Review of antibody Fv mutants against NEDD8

The target was the human ubiquitin-like protein NEDD8: MLIKVKTLTGKEIEIDIEPTDKVERIKERVEEKEGIPPQQQRLIYSGKQMNDEKTAADYKILGGSVLHLVLALRGG

The starting Fv, numbered sequentially along each chain, was: VH: EVQLVQSGAEVKKPGSSVKVSCKASGYTFDNYYVHWVRQAPGQGLEWIGEILPHYGLTKYNQKFKDRATLTVDKSTSTAYMELSSLRSEDTAVYYCARIESIPLPGVLGVWGQGTLVTVSS VL: DIQMTQSPSSVSASVGDRVTITCKASQSISSYLAWYQQKPGKSPKLLIYKANNLASGVPSRFSDSGSGTDFTLTISSLQPEDFATYFCQQGYYSPPTFGGGTKVEIK

Predicted complex (target, then binder):
Amino acid sequence: MLIKVKTLTGKEIEIDIEPTDKVERIKERVEEKEGIPPQQQRLIYSGKQMNDEKTAADYKILGGSVLHLVLALRGG
Amino acid sequence: EVQLVQSGAEVKKPGSSVKVSCKASGYTFDNYYVHWVRQAPGQGLEWIGEILPHYGLTKYNQKFKDRATLTVDKSTSTAYMELSSLRSEDTAVYYCARIESIPLPGVLGVWGQGTLVTVSS
Amino acid sequence: DIQMTQSPSSVSASVGDRVTITCKASQSISSYLAWYQQKPGKSPKLLIYKANNLASGVPSRFSDSGSGTDFTLTISSLQPEDFATYFCQQGYYSPPTFGGGTKVEIK
């Protein structure tokens, strides 16, 4: 299913994911398009930061959903 | 011109709380992390935490997570740091700092003038 | 947490001297190091970040080198306004952490 990822600079990208994909896999898809390492990515959906170990289905993400990307320091 | 203007010096008793304000101007407040850093007299710099105003996303140094609260008021472009259960070792100058650029959230480009908090009996 | 070990803790120098300050991270931080200058009673000021990116208004006598764990700030010809304390800071891992500082004093 196709989803959108938006950044604070206004950039918008489309990625293709499956409902069974973990958030960490979604971040890998973002890296493939933008060159941003997953460890620097914070993905936000419905006002909440997403957990790497959860799936798109766990967050009820559907085709056409919009995720928000912010950059952060690694780890911690 | 990007500026961060902090509230004035405070004298506090042990066990009380302090809330320091940091008024931002000259940029899109919501899109840039604001970090809080303190410096005890004659000492180095110690990171307290960060907040991204757009989403209210916070992260705290583990040392402070039970006592520090970072908030923002987006309508006034003002960041706040509250530190509770004050002790004498919390005596320091407290700084707010905005990141230099959005892709570099760990580089502190613009600093407030600092707020001296003195904790004494 | 990444430990940032800064040396020397102080240096006594004259105007025109070349001053070198080192900073060592306890593990690789790639090139994500920043240097700050702080004068007595003032807030820190960003000098350099991420491999020789000079902050606005910083003179070219300031440079840095290194990557991974070992970094150096160099002031090629010390000026009267450069007597200050200098801090390195890693901005790669959370929490960001600072070196202990190097005080550059007049000889």

All structures and binding effects described here, however plausible, were computed and not measured.

VL S94I was a probable wash for predicted binding to NEDD8. The serine, in CDR-L3, lay against NEDD8 L73 and shared a backbone hydrogen bond with R74 in the target's C-terminal tail. Isoleucine kept both contacts and also reached NEDD8 G76, while VH K59 met NEDD8 R42 and VH N31 left NEDD8 L8. A bond between backbones needs no particular side chain, which may explain the tolerance. The starting Fv remained the working design.

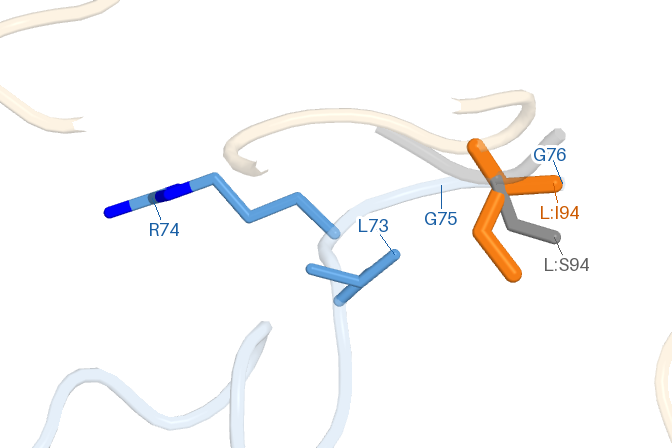
VL S94I beside NEDD8 L73 to G76, with the old side chain in gray, the new one in orange and target residues in blue. Dashes in these pictures mark polar contacts in a single prediction; the description keeps to bonds found in a majority of the models.

VH I102Y together with VL S94L was predicted to be unfavorable. VH I102, in CDR-H3, had only grazed NEDD8 L71, whereas tyrosine rested on the target's L8 and L71 and hydrogen-bonded to its L69 backbone. The VL leucine kept the backbone bond and spread along NEDD8 L73 to G75. VH N31 again lost NEDD8 L8, but the otherwise richer contacts did not explain the decline. Neither mutation was kept.

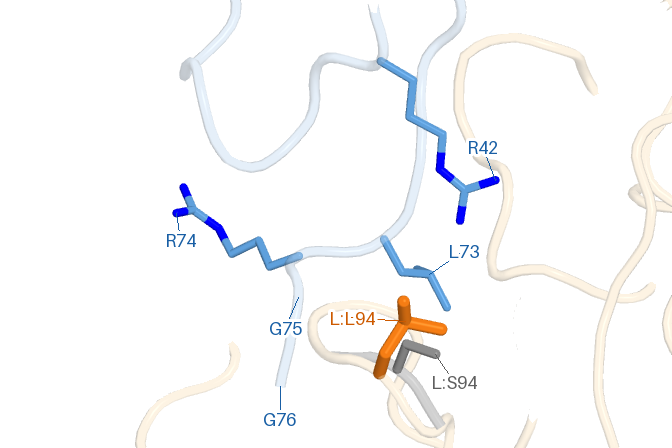
VL S94L with NEDD8 R42 and L73 to G76.

Between the working design and the mutant carrying VH H54Y and VH G106P, the better predicted binder was by far the working design. VH H54 in CDR-H2 had leaned on NEDD8 L8, and VH G106 in CDR-H3 had brushed NEDD8 L73. The mutant could not be placed reliably on the target and was dropped. Proline restricts the backbone far more than glycine and may have distorted the loop, but the larger ring at VH 54 could also have been responsible.

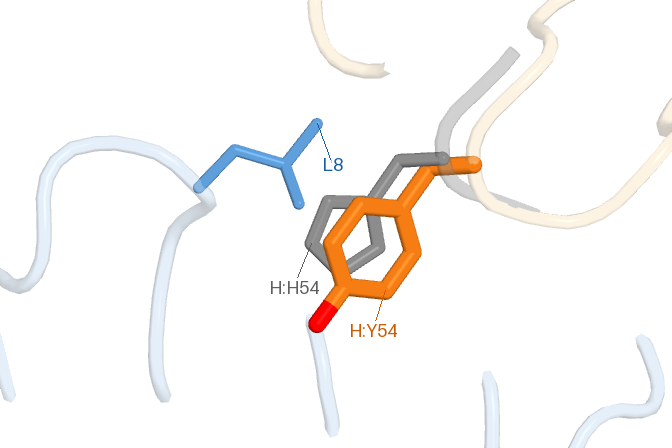
VH H54Y with NEDD8 L8.

The binder was altered by VH N31W, H54V and Y55K, and its modelled grip was greatly loosened. VH N31 and H54 had flanked NEDD8 L8, while VH Y55 had covered the target's I44, H68 and V70 and hydrogen-bonded to that histidine. No trustworthy binding mode emerged, and the set was discarded. A charged lysine seemed a poor substitute for a ring on this largely hydrophobic patch, although its effect could not be separated from the other two.

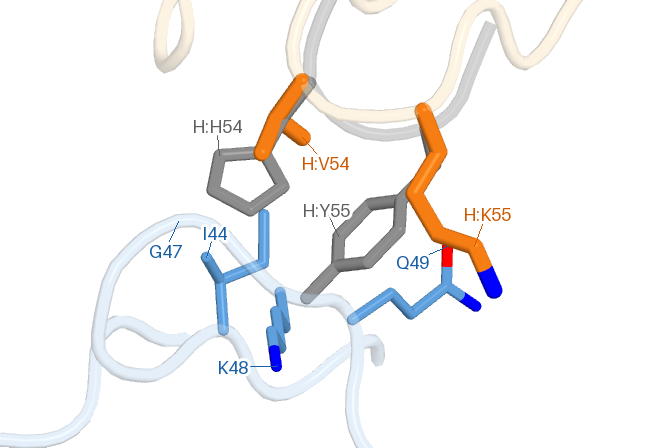
VH Y55K and H54V with NEDD8 I44, G47, K48 and Q49, the old binder superimposed on the new pose.

Following VL Y93D, predicted affinity stayed level with that of the working design. The CDR-L3 tyrosine had lain against NEDD8 R74, and aspartate formed a salt bridge with that arginine instead. Neighboring VL Y92 lost a hydrogen bond to the same residue, so the new charge pair may only have repaid what was given up. The mutation was not adopted.

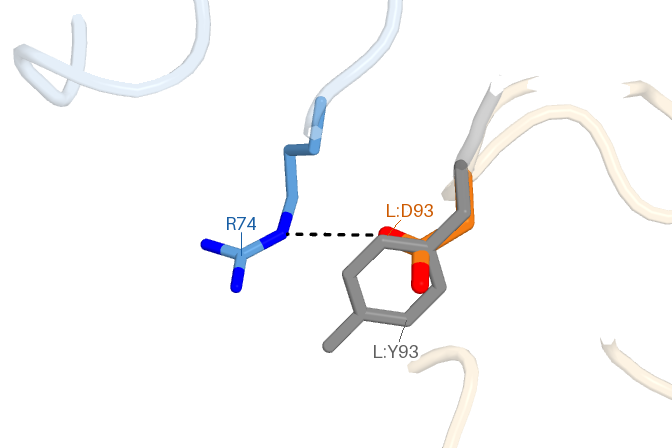
VL Y93D with NEDD8 R74.

According to the structural model, VH P103F left binding essentially unaffected. The CDR-H3 proline had scarcely reached NEDD8 L71, and phenylalanine made full contact with it. VH P105 took over from VL S94 against NEDD8 L73, but VH L52 and H54 both lost NEDD8 L8. Gains along the tail were perhaps cancelled by losses at the hydrophobic patch, and the working design stood.

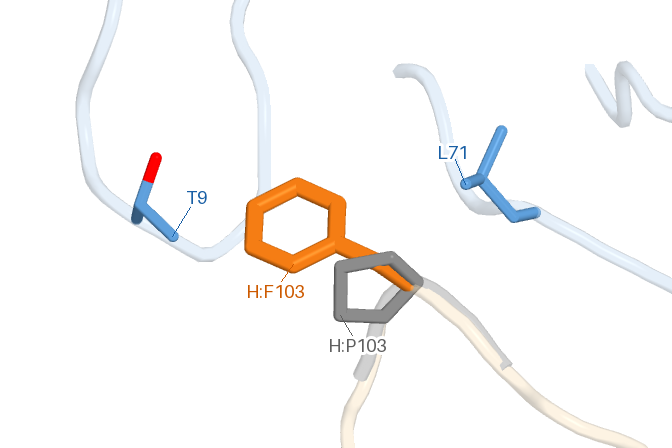
VH P103F with NEDD8 T9 and L71.

VH P105T with VH G106F was a probable impairment of predicted binding, and a large one. VH P105 had sat against NEDD8 L71 and A72, with the adjoining glycine just within reach of NEDD8 L73. The mutant had no dependable docked structure and was rejected. Both pairs that replaced VH G106 had now fared badly, suggesting that the loop needed glycine there, though neither tested it alone.

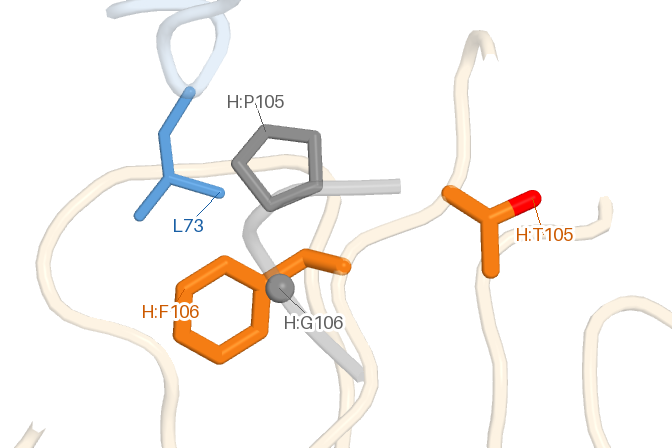
VH P105T and G106F with NEDD8 L73, the old binder superimposed on the new pose.

VH I102D was computed to be strongly unfavorable. Like the isoleucine, aspartate made only glancing contact with NEDD8 L71. VH Y33 picked up NEDD8 V70, but VH N31 lost NEDD8 L8 and VL Y92 lost a hydrogen bond to NEDD8 R74. These modest shifts hardly accounted for so large a drop. A likelier cause was the cost of holding an unpaired charge near the target's leucines. Isoleucine was retained.

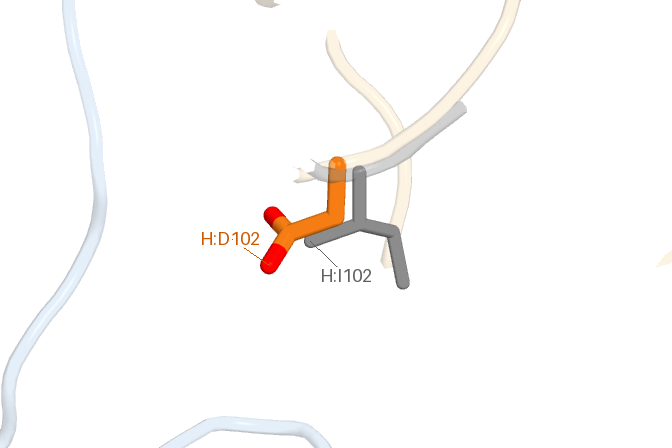
VH I102D, with no NEDD8 residue close enough to be drawn.

Of the working design and its VH Y33V mutant, neither was clearly the better predicted binder. The CDR-H1 tyrosine had hydrogen-bonded to the backbone of NEDD8 L71, and valine made no lasting contact. VL S94 gained a backbone bond to NEDD8 G76 while ceding NEDD8 L73 to VH P105. Apparently the tyrosine's bond was either worth little or compensated along the tail. Valine was not carried forward.

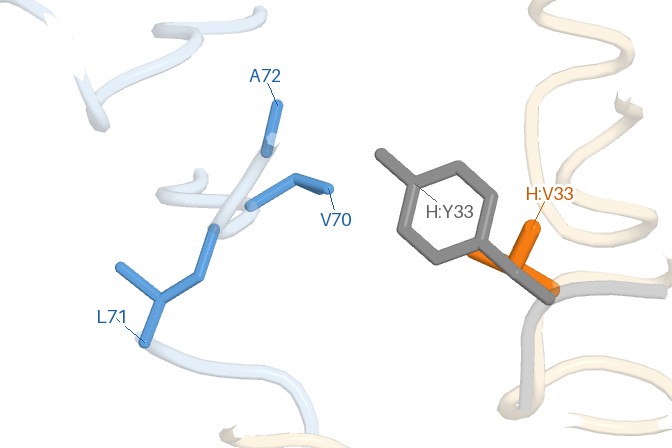
VH Y33V with NEDD8 V70, L71 and A72.

The binder was changed by VH Y55F and VH P103L, and its predicted hold on NEDD8 tightened. Phenylalanine gave up the hydrogen bond to NEDD8 H68 but still covered the target's I44, H68 and V70. Leucine settled against NEDD8 L71, which proline had only skimmed, and VH P105 replaced VL S94 at NEDD8 L73. Unlike VH P103F, this pair cost no contact with NEDD8 L8. Both side chains plausibly suited their nonpolar surroundings, but neither could be credited alone. The double mutant became the working design.

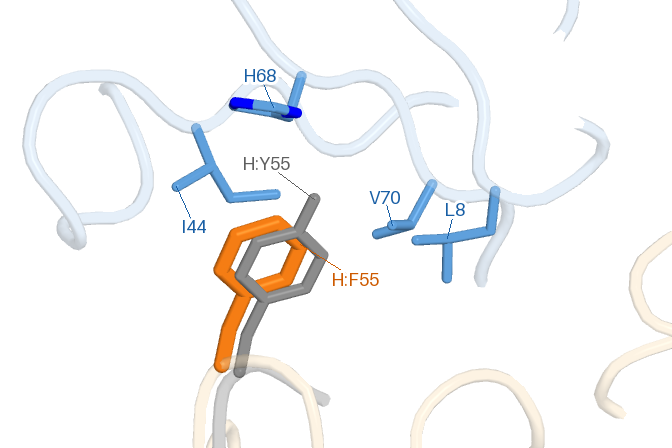
VH Y55F with NEDD8 L8, I44, H68 and V70.

After VH Y33F, VH I102S and VL Y93D, expected affinity was maintained relative to the new working design. In that design VH Y33 hydrogen-bonded to NEDD8 R42 and the L71 backbone, and VH I102 rested on NEDD8 L8 and T9. Phenylalanine traded those bonds for nonpolar contact with NEDD8 V70 and A72, while serine and aspartate made only faint contacts, the aspartate without its earlier salt bridge. VH E50 lost a salt bridge to NEDD8 R42, VH L57 moved from NEDD8 I44 to Q49, and VL S94 gained a backbone bond to NEDD8 G76. Tolerance of serine at VH 102 hinted that charge, more than lost bulk, had been the trouble with aspartate there. The set was not kept.

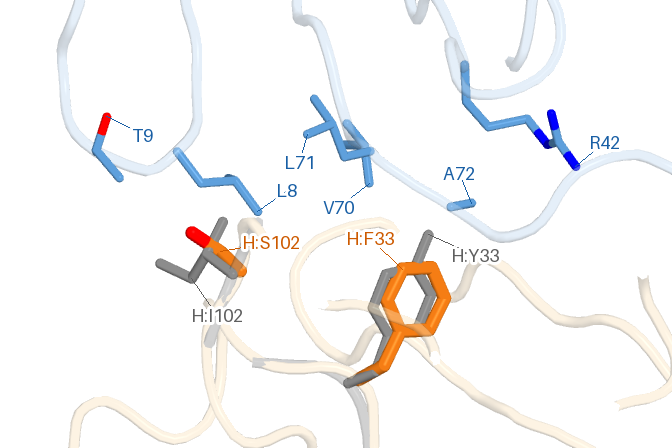
VH Y33F and I102S with NEDD8 L8, T9, R42 and V70 to A72.

In the model, VH P105I decreased binding. Isoleucine touched NEDD8 L71, A72 and L73 just as proline had, but nearby VH L103 lost the target's L71, and new contacts from VL Y93 to NEDD8 G75 and G76 did not rescue the mutant. Proline's rigid ring may have held CDR-H3 in a shape that positioned its neighbors, and it stayed in the working design.

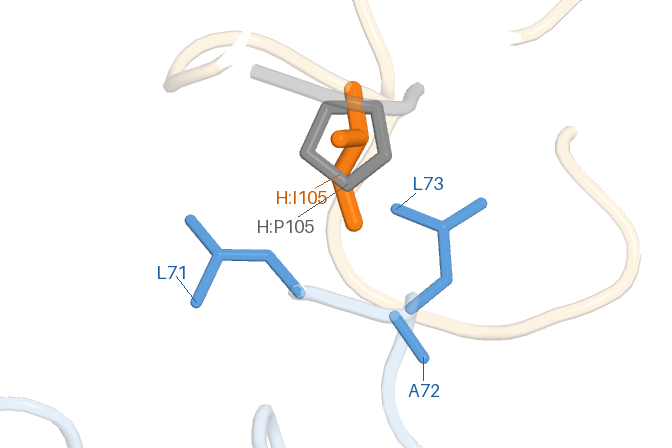
VH P105I with NEDD8 L71, A72 and L73.

VL Y93S was a probable, though slight, improvement in predicted binding. Where tyrosine had leaned on NEDD8 R74, serine hydrogen-bonded to that residue's backbone, and VH K59 gained a bond to the backbone of NEDD8 G75. An extended tail exposes its main-chain groups, which a short polar side chain may have been well placed to reach. The mutation joined the working design.

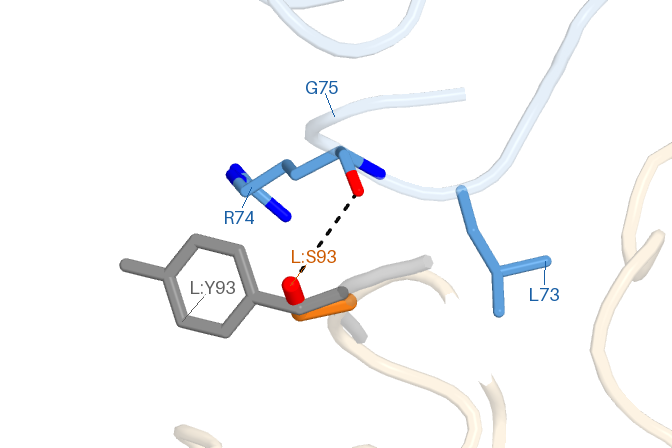
VL Y93S with NEDD8 L73, R74 and G75.

VH P105I combined with VL S93Q was predicted to be unfavorable. Isoleucine again preserved the proline's contacts with NEDD8 L71 to L73, while glutamine lay against NEDD8 R74 without the serine's backbone bond. VH N31 lost NEDD8 L8, and VH I102 lost NEDD8 L8 and T9. Since VH P105I had already hurt on its own, little could be concluded about glutamine. Both were set aside.

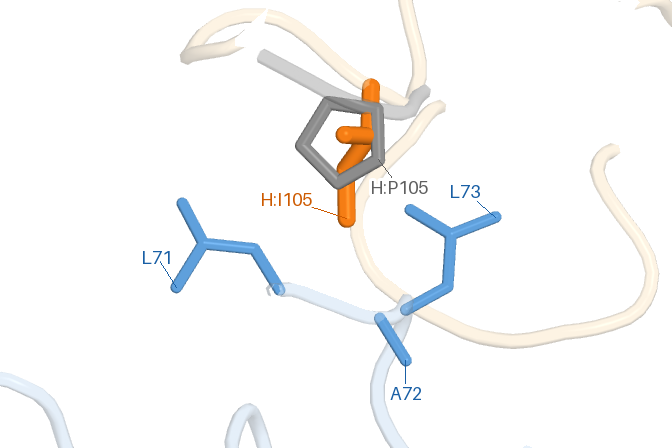
VH P105I in the double mutant, with NEDD8 L71 to L73.

Between the working design and the mutant bearing VH L57F, VL S93D and VL S94T, the predictions favored the working design by a wide margin. In CDR-H2, phenylalanine extended the leucine's contact with NEDD8 I44 to the target's R42 and Q49. Aspartate lost the serine's bond to the NEDD8 R74 backbone, while threonine added one. VL Y92 lost its own backbone bond to that arginine, VH P105 left NEDD8 L73, and VH K59 came near the like charge of NEDD8 R42. Repulsion and a disturbed tail may have outweighed the gains, which included VH K59 bonding to the NEDD8 L73 backbone and VL Y32 meeting NEDD8 Q40. No single mutation could be blamed, and none was kept.

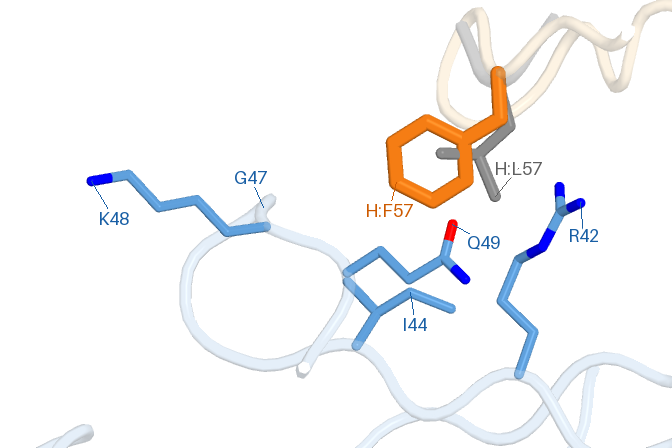
VH L57F with NEDD8 R42, I44 and G47 to Q49.

The binder received VH Y33F, VL A55Q and VL G91D, and its modelled grip tightened slightly. VH Y33 had touched NEDD8 V70 and hydrogen-bonded to NEDD8 R42; phenylalanine lost the bond and lay across the target's nonpolar V70 and A72. VL 55, in CDR-L2, had no stable target contact before or after, and VL 91, in CDR-L3, stayed at the fringe of NEDD8 L73. VL S93 came to rest against NEDD8 R74, and VH L57 left NEDD8 I44. Of the three, only phenylalanine changed its direct contacts, but it had also appeared in a neutral combination, so the source of the gain was uncertain. All three entered the working design.

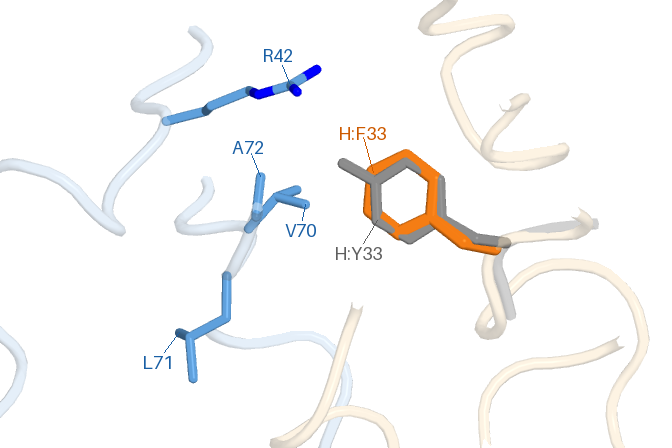
VH Y33F with NEDD8 R42, V70, L71 and A72.

Following VH F55D, VL Y92N and VL S93D, predicted affinity fell far below that of the working design. VH F55 had covered NEDD8 I44, H68 and V70, and both VL residues had lain against NEDD8 R74, with VL Y92 also bonded to its backbone. No convincing complex was obtained, and the mutant was dropped. Stripping aromatic rings from both the patch and the tail at once probably removed too much support.

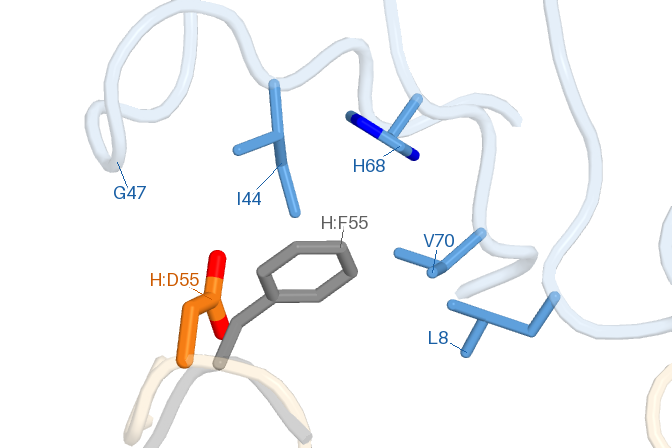
VH F55D with NEDD8 L8, I44, G47, H68 and V70.

The best design overall carried VH Y33F, Y55F and P103L with VL A55Q, G91D and Y93S. Its interface was modelled with confidence, and it was predicted to bind far better than the starting Fv.

Its sequence was: VH: EVQLVQSGAEVKKPGSSVKVSCKASGYTFDNYFVHWVRQAPGQGLEWIGEILPHFGLTKYNQKFKDRATLTVDKSTSTAYMELSSLRSEDTAVYYCARIESILLPGVLGVWGQGTLVTVSS VL: DIQMTQSPSSVSASVGDRVTITCKASQSISSYLAWYQQKPGKSPKLLIYKANNLQSGVPSRFSDSGSGTDFTLTISSLQPEDFATYFCQQDYSSPPTFGGGTKVEIK

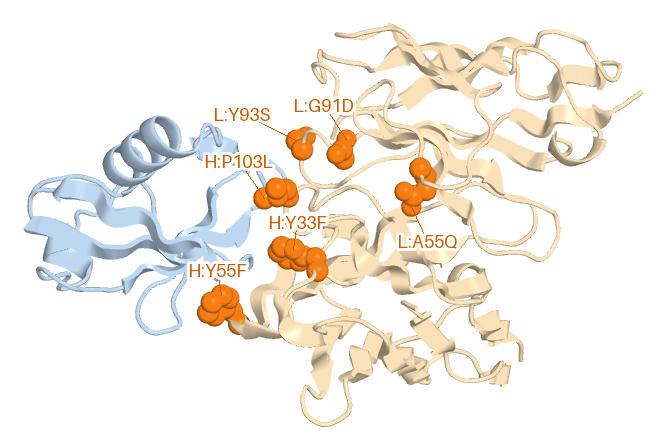
The whole final complex, with NEDD8 in pale blue, the Fv in pale orange and the side chains that differ from the start as orange spheres.

The predictions favored a binder that covered NEDD8's hydrophobic patch at L8, I44 and V70 while holding its tail from L71 to G76. On the patch, that meant an aromatic ring at VH 55, phenylalanine in the best design, with VH N31, L52, H54 and I102 gathered around NEDD8 L8. VH 33 was more forgiving: phenylalanine fitted over NEDD8 V70 and A72, and the tyrosine's hydrogen bonds appeared dispensable. CDR-H3 did best with proline at VH 105 and glycine at VH 106. Leucine at VH 103 was favored as part of a pair, although its contact with NEDD8 L71 did not persist in the final model.

Along the tail, the favored design used backbone hydrogen bonds from VL Y92 and S94 to NEDD8 R74, with VL P96 against NEDD8 L73 and VH K59 against NEDD8 G76. A small serine at VL 93 was slightly preferred, whereas a salt bridge from that position brought no net gain. The clearest things to avoid were aspartate at VH 102 and isoleucine in place of VH P105, each unfavorable alone. On the weaker evidence of combined mutations, the predictions also argued against a charge at VH 55 and against replacing VH G106.